The target was the PqqA binding protein from Pseudomonadota.

Target sequence: MSPEALQAVAPQTIPKIAPMFRLQWEDAQDAHVLLYPEGMVKLGASAGEILKRCNGRLDVAGIIAELKAQYPGADLEADVYRFLEVAYAQGWLRSVG

Starting minibinder sequence: MLKIISYRIYEGERDEYIVFVKASDALKIPEEYLEEEIDGVEVEVAPLKDGGYEYAFYVPIKDGKPKTLSEIFDEVEKVYEKLKERLQ

The two are predicted to dock like this:
Amino acid sequence: MSPEALQAVAPQTIPKIAPMFRLQWEDAQDAHVLLYPEGMVKLGASAGEILKRCNGRLDVAGIIAELKAQYPGADLEADVYRFLEVAYAQGWLRSVG
Amino acid sequence: MLKIISYRIYEGERDEYIVFVKASDALKIPEEYLEEEIDGVEVEVAPLKDGGYEYAFYVPIKDGKPKTLSEIFDEVEKVYEKLKERLQ
Repeated sequence: MSPEALQAVAPQTIPKIAPMFRLQWEDAQDAHVLLYPEGMVKLGASAGEILKRCNGRLDVAGIIAELKAQYPGADLEADVYRFLEVAYAQGWLRSVG
Repeated sequence: MLKIISYRIYEGERDEYIVFVKASDALKIPEEYLEEEIDGVEVEVAPLKDGGYEYAFYVPIKDGKPKTLSEIFDEVEKVYEKLKERLQ
């Protein structure tokens, strides 16, 4: 268990993709991937949509609001928090501020 | 001069080469990582657990003109030298 999991994910948390990681769309994979020095991680559609908004400017409440606007009727809050906790534990994200 | 142990290059969707470099050089960065922009090249630096540094250089592809590997690393080396000067 990594000490980096000490990052509590709250509505006011402002996530940003960490250094050494680059999110991009890969046509050959028909998916977003997260590029890093040792390779790449193929992402599910929801993970890609969340990470696109981890830009150091939106807090988690704002990310959820944007996703709800784009996907009306989706019950997605718990899924977003769960994903962000995993992403922080993997070292993919850091918090601003 | 970078003392490169290994590297990996991707062509990024933002008209750039993404150049990851693992190097044995010991830079003294002021934080647990460094983010800079030098001559239009974004640079990220983080220490490796076993010593040395990991770099990401985001080298623009100007006017859609591809660069050779030699041209990419010439630009990386110039940016690295300017980064070293800035950190003094």

Every structure and outcome described here was a computed prediction about the interface, and none was measured in a laboratory.

## Variant 1: A46V

The mutation A46V, in the binder's fourth strand, increased predicted affinity over the starting design. Ala46 had only grazed the target's Met20, whereas the larger valine packed against it. Binder Ala56 also came into contact with Met20, while binder Arg14 stopped packing against the target's Arg22. The gain probably came from enclosing the nonpolar methionine more snugly. This variant became the parent, the design on which further mutations were made.

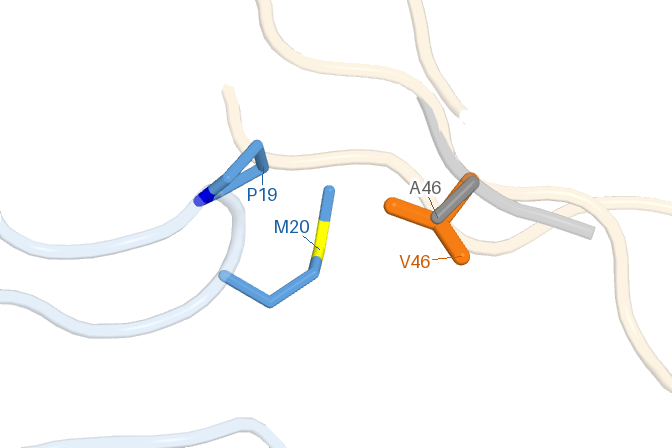
A46V is shown with target Pro19 and Met20, the old side chain in gray, the new one in orange and the target's residues in blue. These views use one predicted model apiece and draw its polar contacts as dashes; the text counts only contacts that most of the models share.

## Variant 2: E11R and Y33F

With E11R in the first strand and Y33F in a loop, predicted affinity decreased. Binder position 11 only brushed the target's Gln24, whether as glutamate or arginine. Binder Tyr33 had rested against the target's Pro19 and Arg94 and hydrogen bonded to Arg94, but phenylalanine kept no lasting contact. That made Y33F the likelier cause, although this variant could not separate the mutations. The parent was kept.

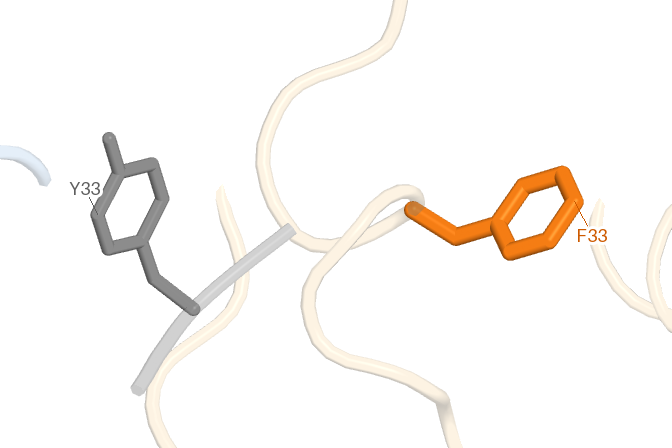
Y33F is shown with the old binder laid onto the new pose and no target residue near enough to be drawn.

## Variant 3: Y10L, I18A and Y58R

Combining Y10L, I18A and Y58R decreased predicted affinity sharply. In the parent's strands, Tyr10 lay against the target's Leu35 and hydrogen bonded to the backbone of its Gly39, while Ile18 and Tyr58 packed against the target's Arg22. The variant could not be placed reliably on the target, so its contacts were unknown. Shrinking one neighbor of Arg22 and giving another a positive charge may have hurt, as may losing the Tyr10 hydroxyl. None of the mutations was retained.

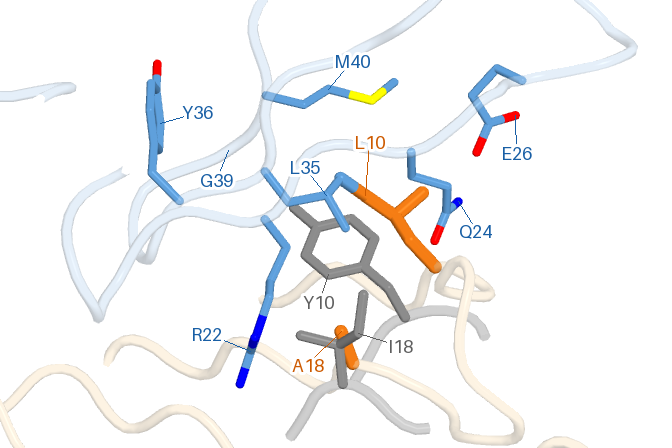
Y10L and I18A are shown with target residues including Arg22, Gln24, Leu35 and Gly39.

## Variant 4: R8D and E44L

R8D in the first strand and E44L in the fourth together produced a large decrease in predicted affinity. Binder Arg8 had hydrogen bonded to the backbone of the target's Pro37. Binder Glu44 had packed against the target's Pro19 and hydrogen bonded to the backbone of its Met20. No trustworthy binding arrangement emerged for the variant. Aspartate cannot replace arginine as a hydrogen bond donor and leucine has no polar side chain, so both links to the target's backbone were plausibly lost. The parent stayed as it was.

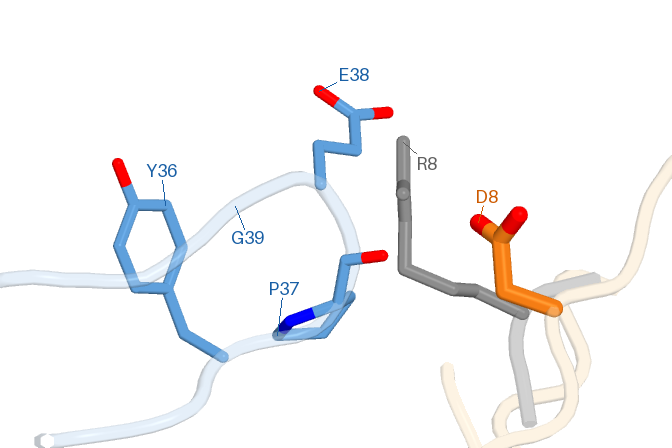
R8D is shown beside target Tyr36, Pro37, Glu38 and Gly39.

## Variant 5: E32Q and E35D

The pair E32Q and E35D decreased predicted affinity and was set aside. Binder position 32, in a loop, had no persistent target contact before or after. Glu35, in the binder's third strand, formed salt bridges with the target's Lys16 and Arg94, and the shorter aspartate reached only Lys16. Binder Glu11 gained a backbone hydrogen bond to the target's Gln24. The lost bridge was the visible cost, but it could not be shown to be the cause, since E32Q came with it.

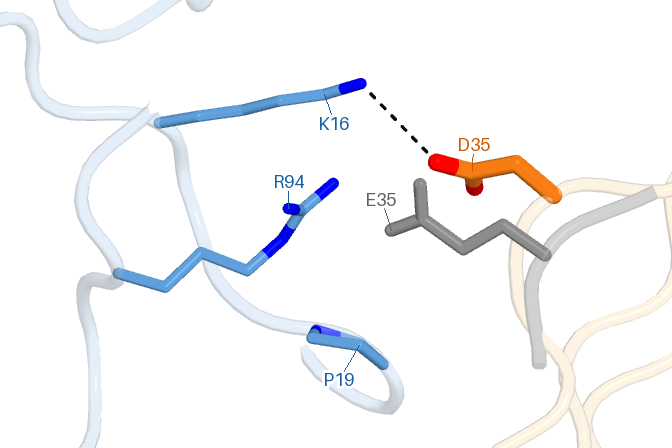
E35D is shown with target Lys16, Pro19 and Arg94.

## Variant 6: Y33F

Made alone, Y33F decreased predicted affinity. This time the binder's Phe33 still packed against the target's Pro19 and Arg94, but without a hydroxyl it could not hydrogen bond to Arg94. A new backbone hydrogen bond from binder Glu11 to target Gln24 did not make up the difference. The result suggested that the hydroxyl contributed something beyond the ring's packing, and the parent kept its tyrosine.

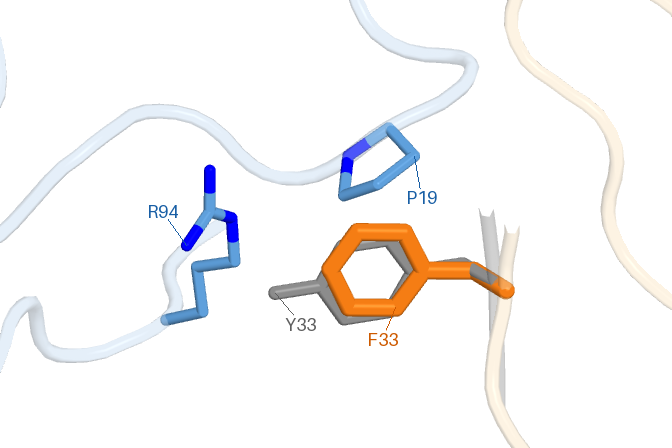
Y33F is shown next to target Pro19 and Arg94.

## Variant 7: Y10R, E16M and E32R

When Y10R, E16M and E32R were introduced together, predicted affinity decreased greatly. The mutations removed binder Tyr10, with its contacts to the target's Leu35 and Gly39, and binder Glu16, which made a salt bridge from the second strand to the target's Arg22. Binder Glu32 had no stable contact to lose. The modelled complex was too uncertain to read, but the parent's contacts pointed to positions 10 and 16 as the likelier sources of harm. The variant was dropped.

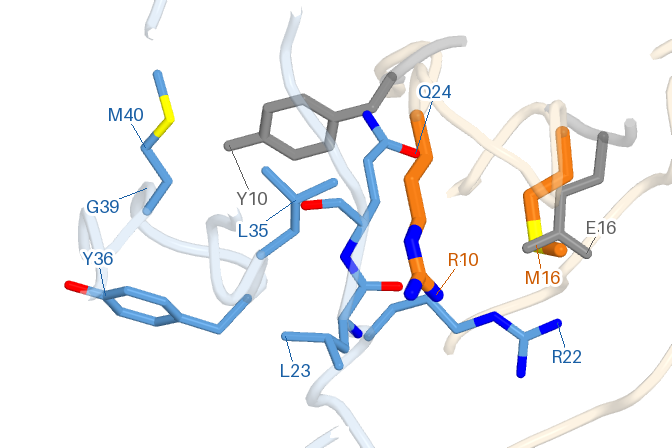
Y10R and E16M are shown with the variant laid onto the parent's pose, near target residues including Arg22, Leu35 and Gly39.

## Variant 8: E13D and E16D

Shortening two binder glutamates, through E13D and E16D, increased predicted affinity. In the parent, the loop residue Glu13 sat near the target's Asp27, a like charge. Asp13 instead formed a salt bridge with the target's Arg22, packed against its Gln24, bonded to Gln24 through the binder backbone, and hydrogen bonded to the backbone of target Trp25. Binder Asp16 preserved the salt bridge to Arg22.

Nearby, binder Glu11 gained a backbone hydrogen bond to Gln24, and binder Arg14 packed against Arg22 and hydrogen bonded to the backbone of target Leu23. Binder Glu42 lost its bridge to Arg22. The shorter acids apparently let the loop settle along the target's strand with no change in charge, though neither could be credited alone. Both were carried into the new parent.

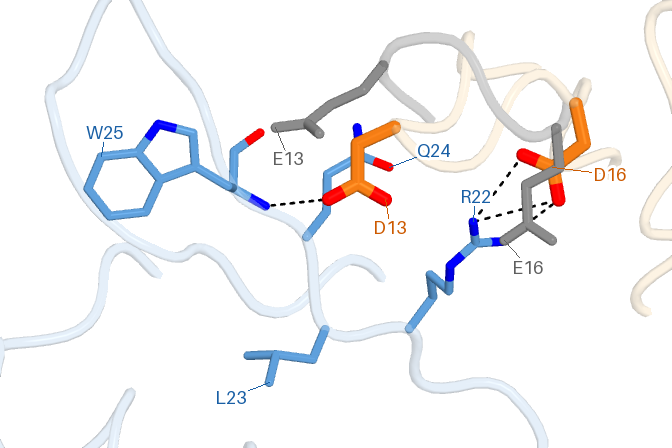
E13D and E16D are shown along target Arg22, Leu23, Gln24 and Trp25.

## Variant 9: E35V

E35V left predicted affinity essentially unchanged. Binder Glu35 had formed salt bridges with the target's Lys16 and Arg94, and valine made no regular contact at all. Those bridges therefore seemed to be worth little, as is common for charge pairs exposed to water. This also weakened the lost bridge as an explanation for variant 5, whose decrease the contacts left unexplained. The parent retained Glu35.

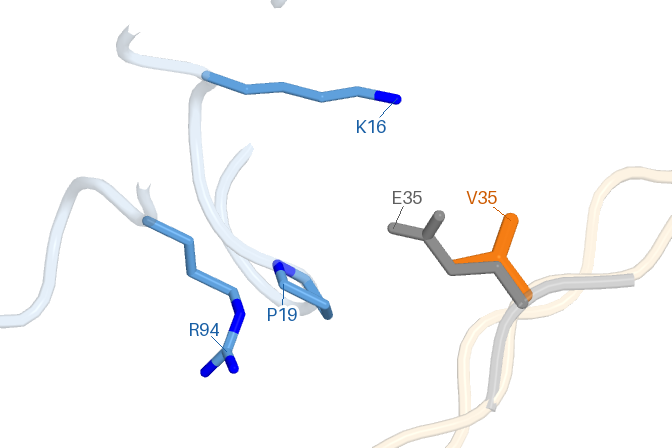
E35V is shown with target Lys16, Pro19 and Arg94.

## Variant 10: R8V and D13T

R8V and D13T jointly brought a steep decrease in predicted affinity. Binder Val8 touched the target's Pro37 but could not hydrogen bond to its backbone as arginine had. Binder Thr13 kept the contacts with target Gln24 while giving up the salt bridge to Arg22 and the bond to the Trp25 backbone. Binder Tyr10 also lost its bond to the backbone of target Gly39. Polar contacts thus failed at separate parts of the interface, which may explain the size of the effect. Neither mutation was kept.

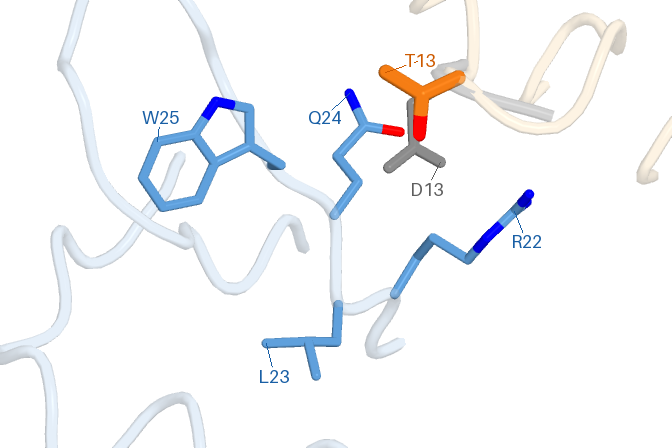
D13T is shown with target Arg22, Leu23, Gln24 and Trp25.

## Variant 11: E44L

With E44L on its own, predicted affinity decreased. Leucine only skimmed the target's Pro19 and Met20, where binder Glu44 had packed against the proline and hydrogen bonded to the methionine's backbone. The salt bridge between binder Glu35 and target Arg94 disappeared too. Either looser packing or the missing hydrogen bond could have been responsible, and the parent was unchanged.

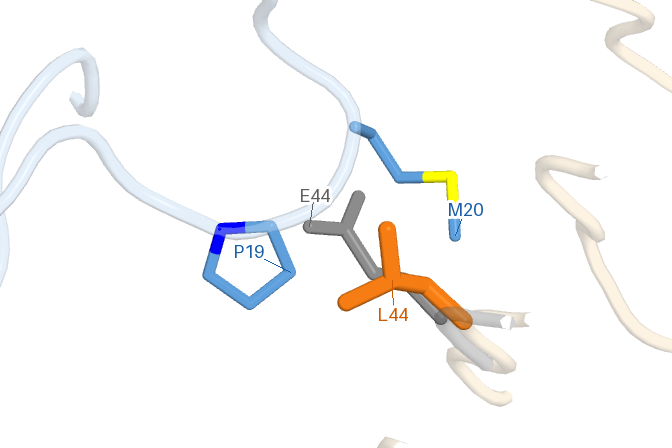
E44L is shown beside target Pro19 and Met20.

## Variant 12: E44V

E44V, at the same position, also decreased predicted affinity and was discarded. Unlike leucine, valine packed against both Pro19 and Met20 of the target, so poor packing could not account for both results. Each replacement lost the hydrogen bond to the Met20 backbone and the bridge from binder Glu35 to target Arg94. Because that bridge had appeared dispensable in variant 9, the hydrogen bond was the more likely reason that glutamate was favored.

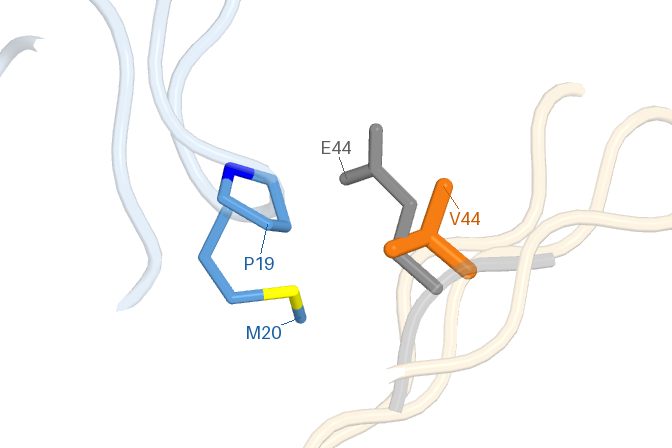
E44V is shown beside target Pro19 and Met20.

## Variant 13: F20K and E54P

The combination of F20K and E54P decreased predicted affinity by a wide margin. Phe20, in the binder's second strand, had nestled among the target's Met20, Leu35, Tyr36 and Pro37, and Glu54, in the fifth, had lain against Met20 and Pro37. The prediction gave no dependable placement for the variant. Lysine would bring a charge into a largely nonpolar patch, and proline tends to disrupt strands, so either could have done the damage. The parent stood.

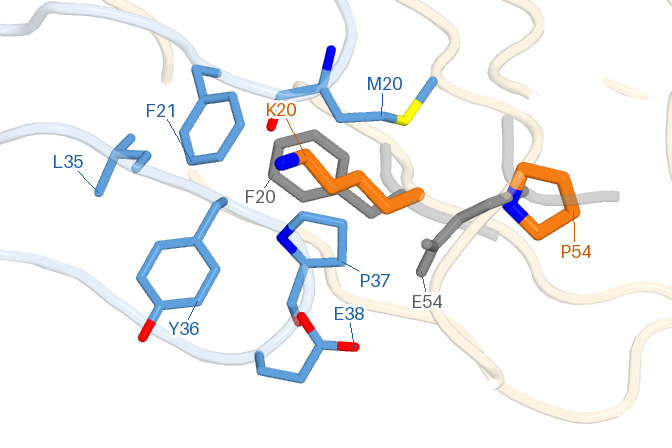
F20K and E54P are shown with the variant laid onto the parent's pose, near target residues including Met20, Leu35, Tyr36 and Pro37.

## Variant 14: D13K

The charge reversal D13K decreased predicted affinity. Binder Lys13 held on to the target's Gln24 and packed against its Trp25, but lost the salt bridge to Arg22 and the hydrogen bond to the Trp25 backbone. Binder Arg14 let go of the backbone of target Leu23, while binder Arg8 gained a bond to that of target Glu38. Threonine had lost the same aspartate contacts, supporting the inference that position 13 suited a short acid. Asp13 stayed.

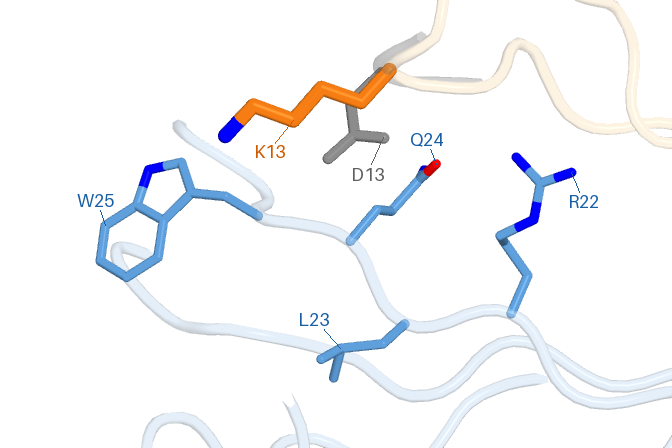
D13K is shown with target Arg22, Leu23, Gln24 and Trp25.

## Variant 15: D16S, I18L and E54K

For the variant carrying D16S, I18L and E54K, predicted affinity decreased strongly. Binder Ser16 lost the salt bridge to target Arg22, and binder Arg14 lost its bond to the backbone of target Leu23. Binder Leu18 still packed against Arg22 and also reached target Leu35. Binder Lys54 formed a salt bridge with the target's Glu38 but no longer lay against its Met20 and Pro37. The losses seemingly outweighed the new contacts, though no mutation was isolated, and all were left behind.

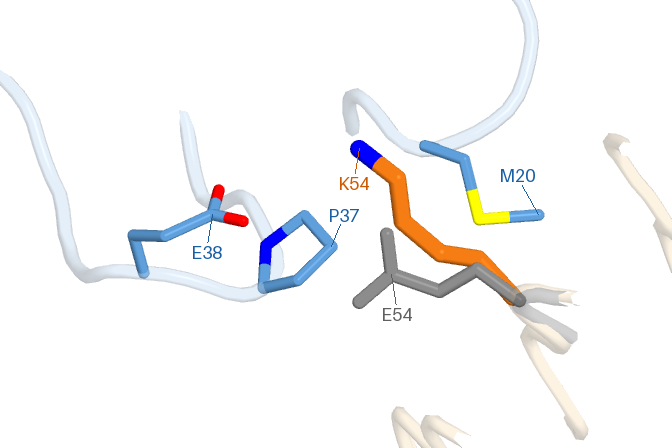
E54K is shown with target Met20, Pro37 and Glu38.

## Variant 16: D16R

D16R by itself caused a large decrease in predicted affinity. In place of a salt bridge, it set a positive charge beside the target's Arg22. The neighboring binder loop suffered as well, with Asp13 losing its bridge to Arg22 and its bond to the backbone of target Trp25, and Arg14 no longer packing against Arg22. Repulsion at one position appeared to unsettle the whole cluster, so the parent's Asp16 remained the better choice.

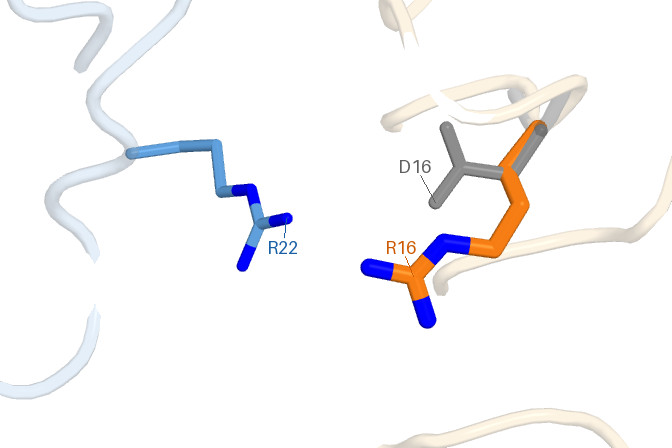
D16R is shown next to target Arg22.

## Variant 17: E11R, E54H and K78R

Together, E11R, E54H and K78R increased predicted affinity, and all were carried forward. Binder His54 kept the packing against the target's Met20 and Pro37 while removing a negative charge from beside its Glu38. Binder Arg11 made the same backbone hydrogen bond to target Gln24 as glutamate had, and position 78, in the binder's helix, had no sustained target contact in either form. Binder Arg8 gained a bond to the Glu38 backbone, and binder Glu35 lost its bridge to target Lys16. Relief of repulsion without loss of packing was a plausible explanation, but E54H was never tested alone.

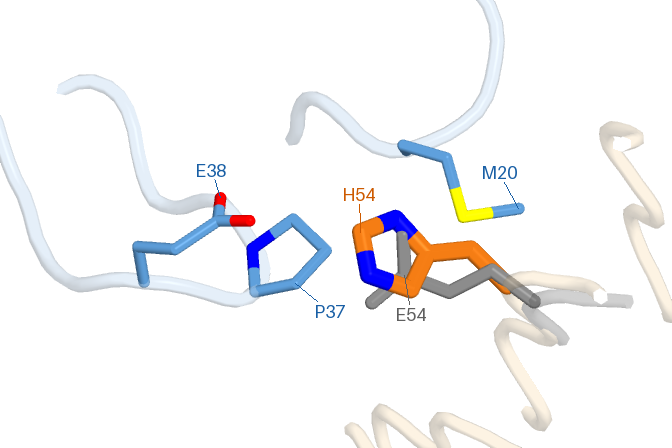
E54H is shown with target Met20, Pro37 and Glu38.

## The final design

Variant 17 was the best design overall, with a large increase in predicted affinity over the start and a confidently modelled interface. It carried E11R, E13D, E16D, A46V, E54H and K78R.

Final sequence: MLKIISYRIYRGDRDDYIVFVKASDALKIPEEYLEEEIDGVEVEVVPLKDGGYHYAFYVPIKDGKPKTLSEIFDEVERVYEKLKERLQ

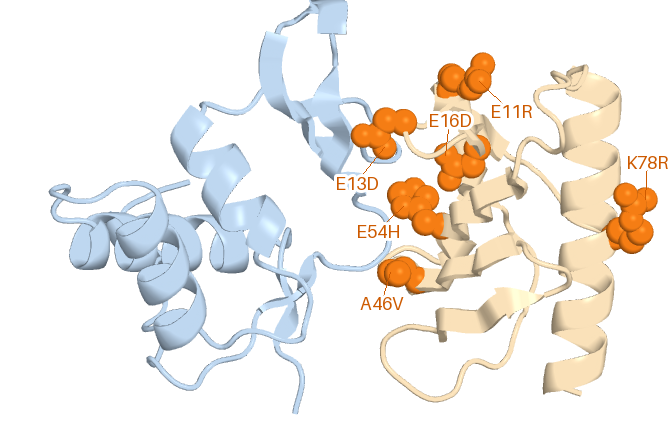
The whole final complex is shown with the target in pale blue, the binder in pale orange and the side chains that differ from the start as orange spheres.

## What the predictions favored

Around the target's Arg22, the predictions favored short acids at binder positions 13 and 16, with Ile18 and Tyr58 packed alongside. Over the nonpolar patch formed by the target's Met20, Leu35 and Pro37, they favored a valine at binder position 46, together with the aromatic Phe20 and a residue such as His54 that packed without repelling target Glu38. Hydrogen bonding side chains completed the interface, with binder Arg8, Tyr10 and Glu44 reaching the target's backbone and the Tyr33 hydroxyl reaching its Arg94. The evidence for positions 8, 10, 18, 20, 54 and 58 came only from combined mutations and was less certain.

The predictions disfavored positive charge at binder positions 13 and 16, nonpolar replacements for Tyr33 or Glu44, and combinations that stripped away aromatic packing or hydrogen bonds to the target's backbone. Salt bridges varied in value, since those of binder Glu35 could be removed with little predicted effect. A binder for this target fared best when it kept acids close to Arg22, covered Met20 closely and offered hydrogen bonding partners to the target's backbone.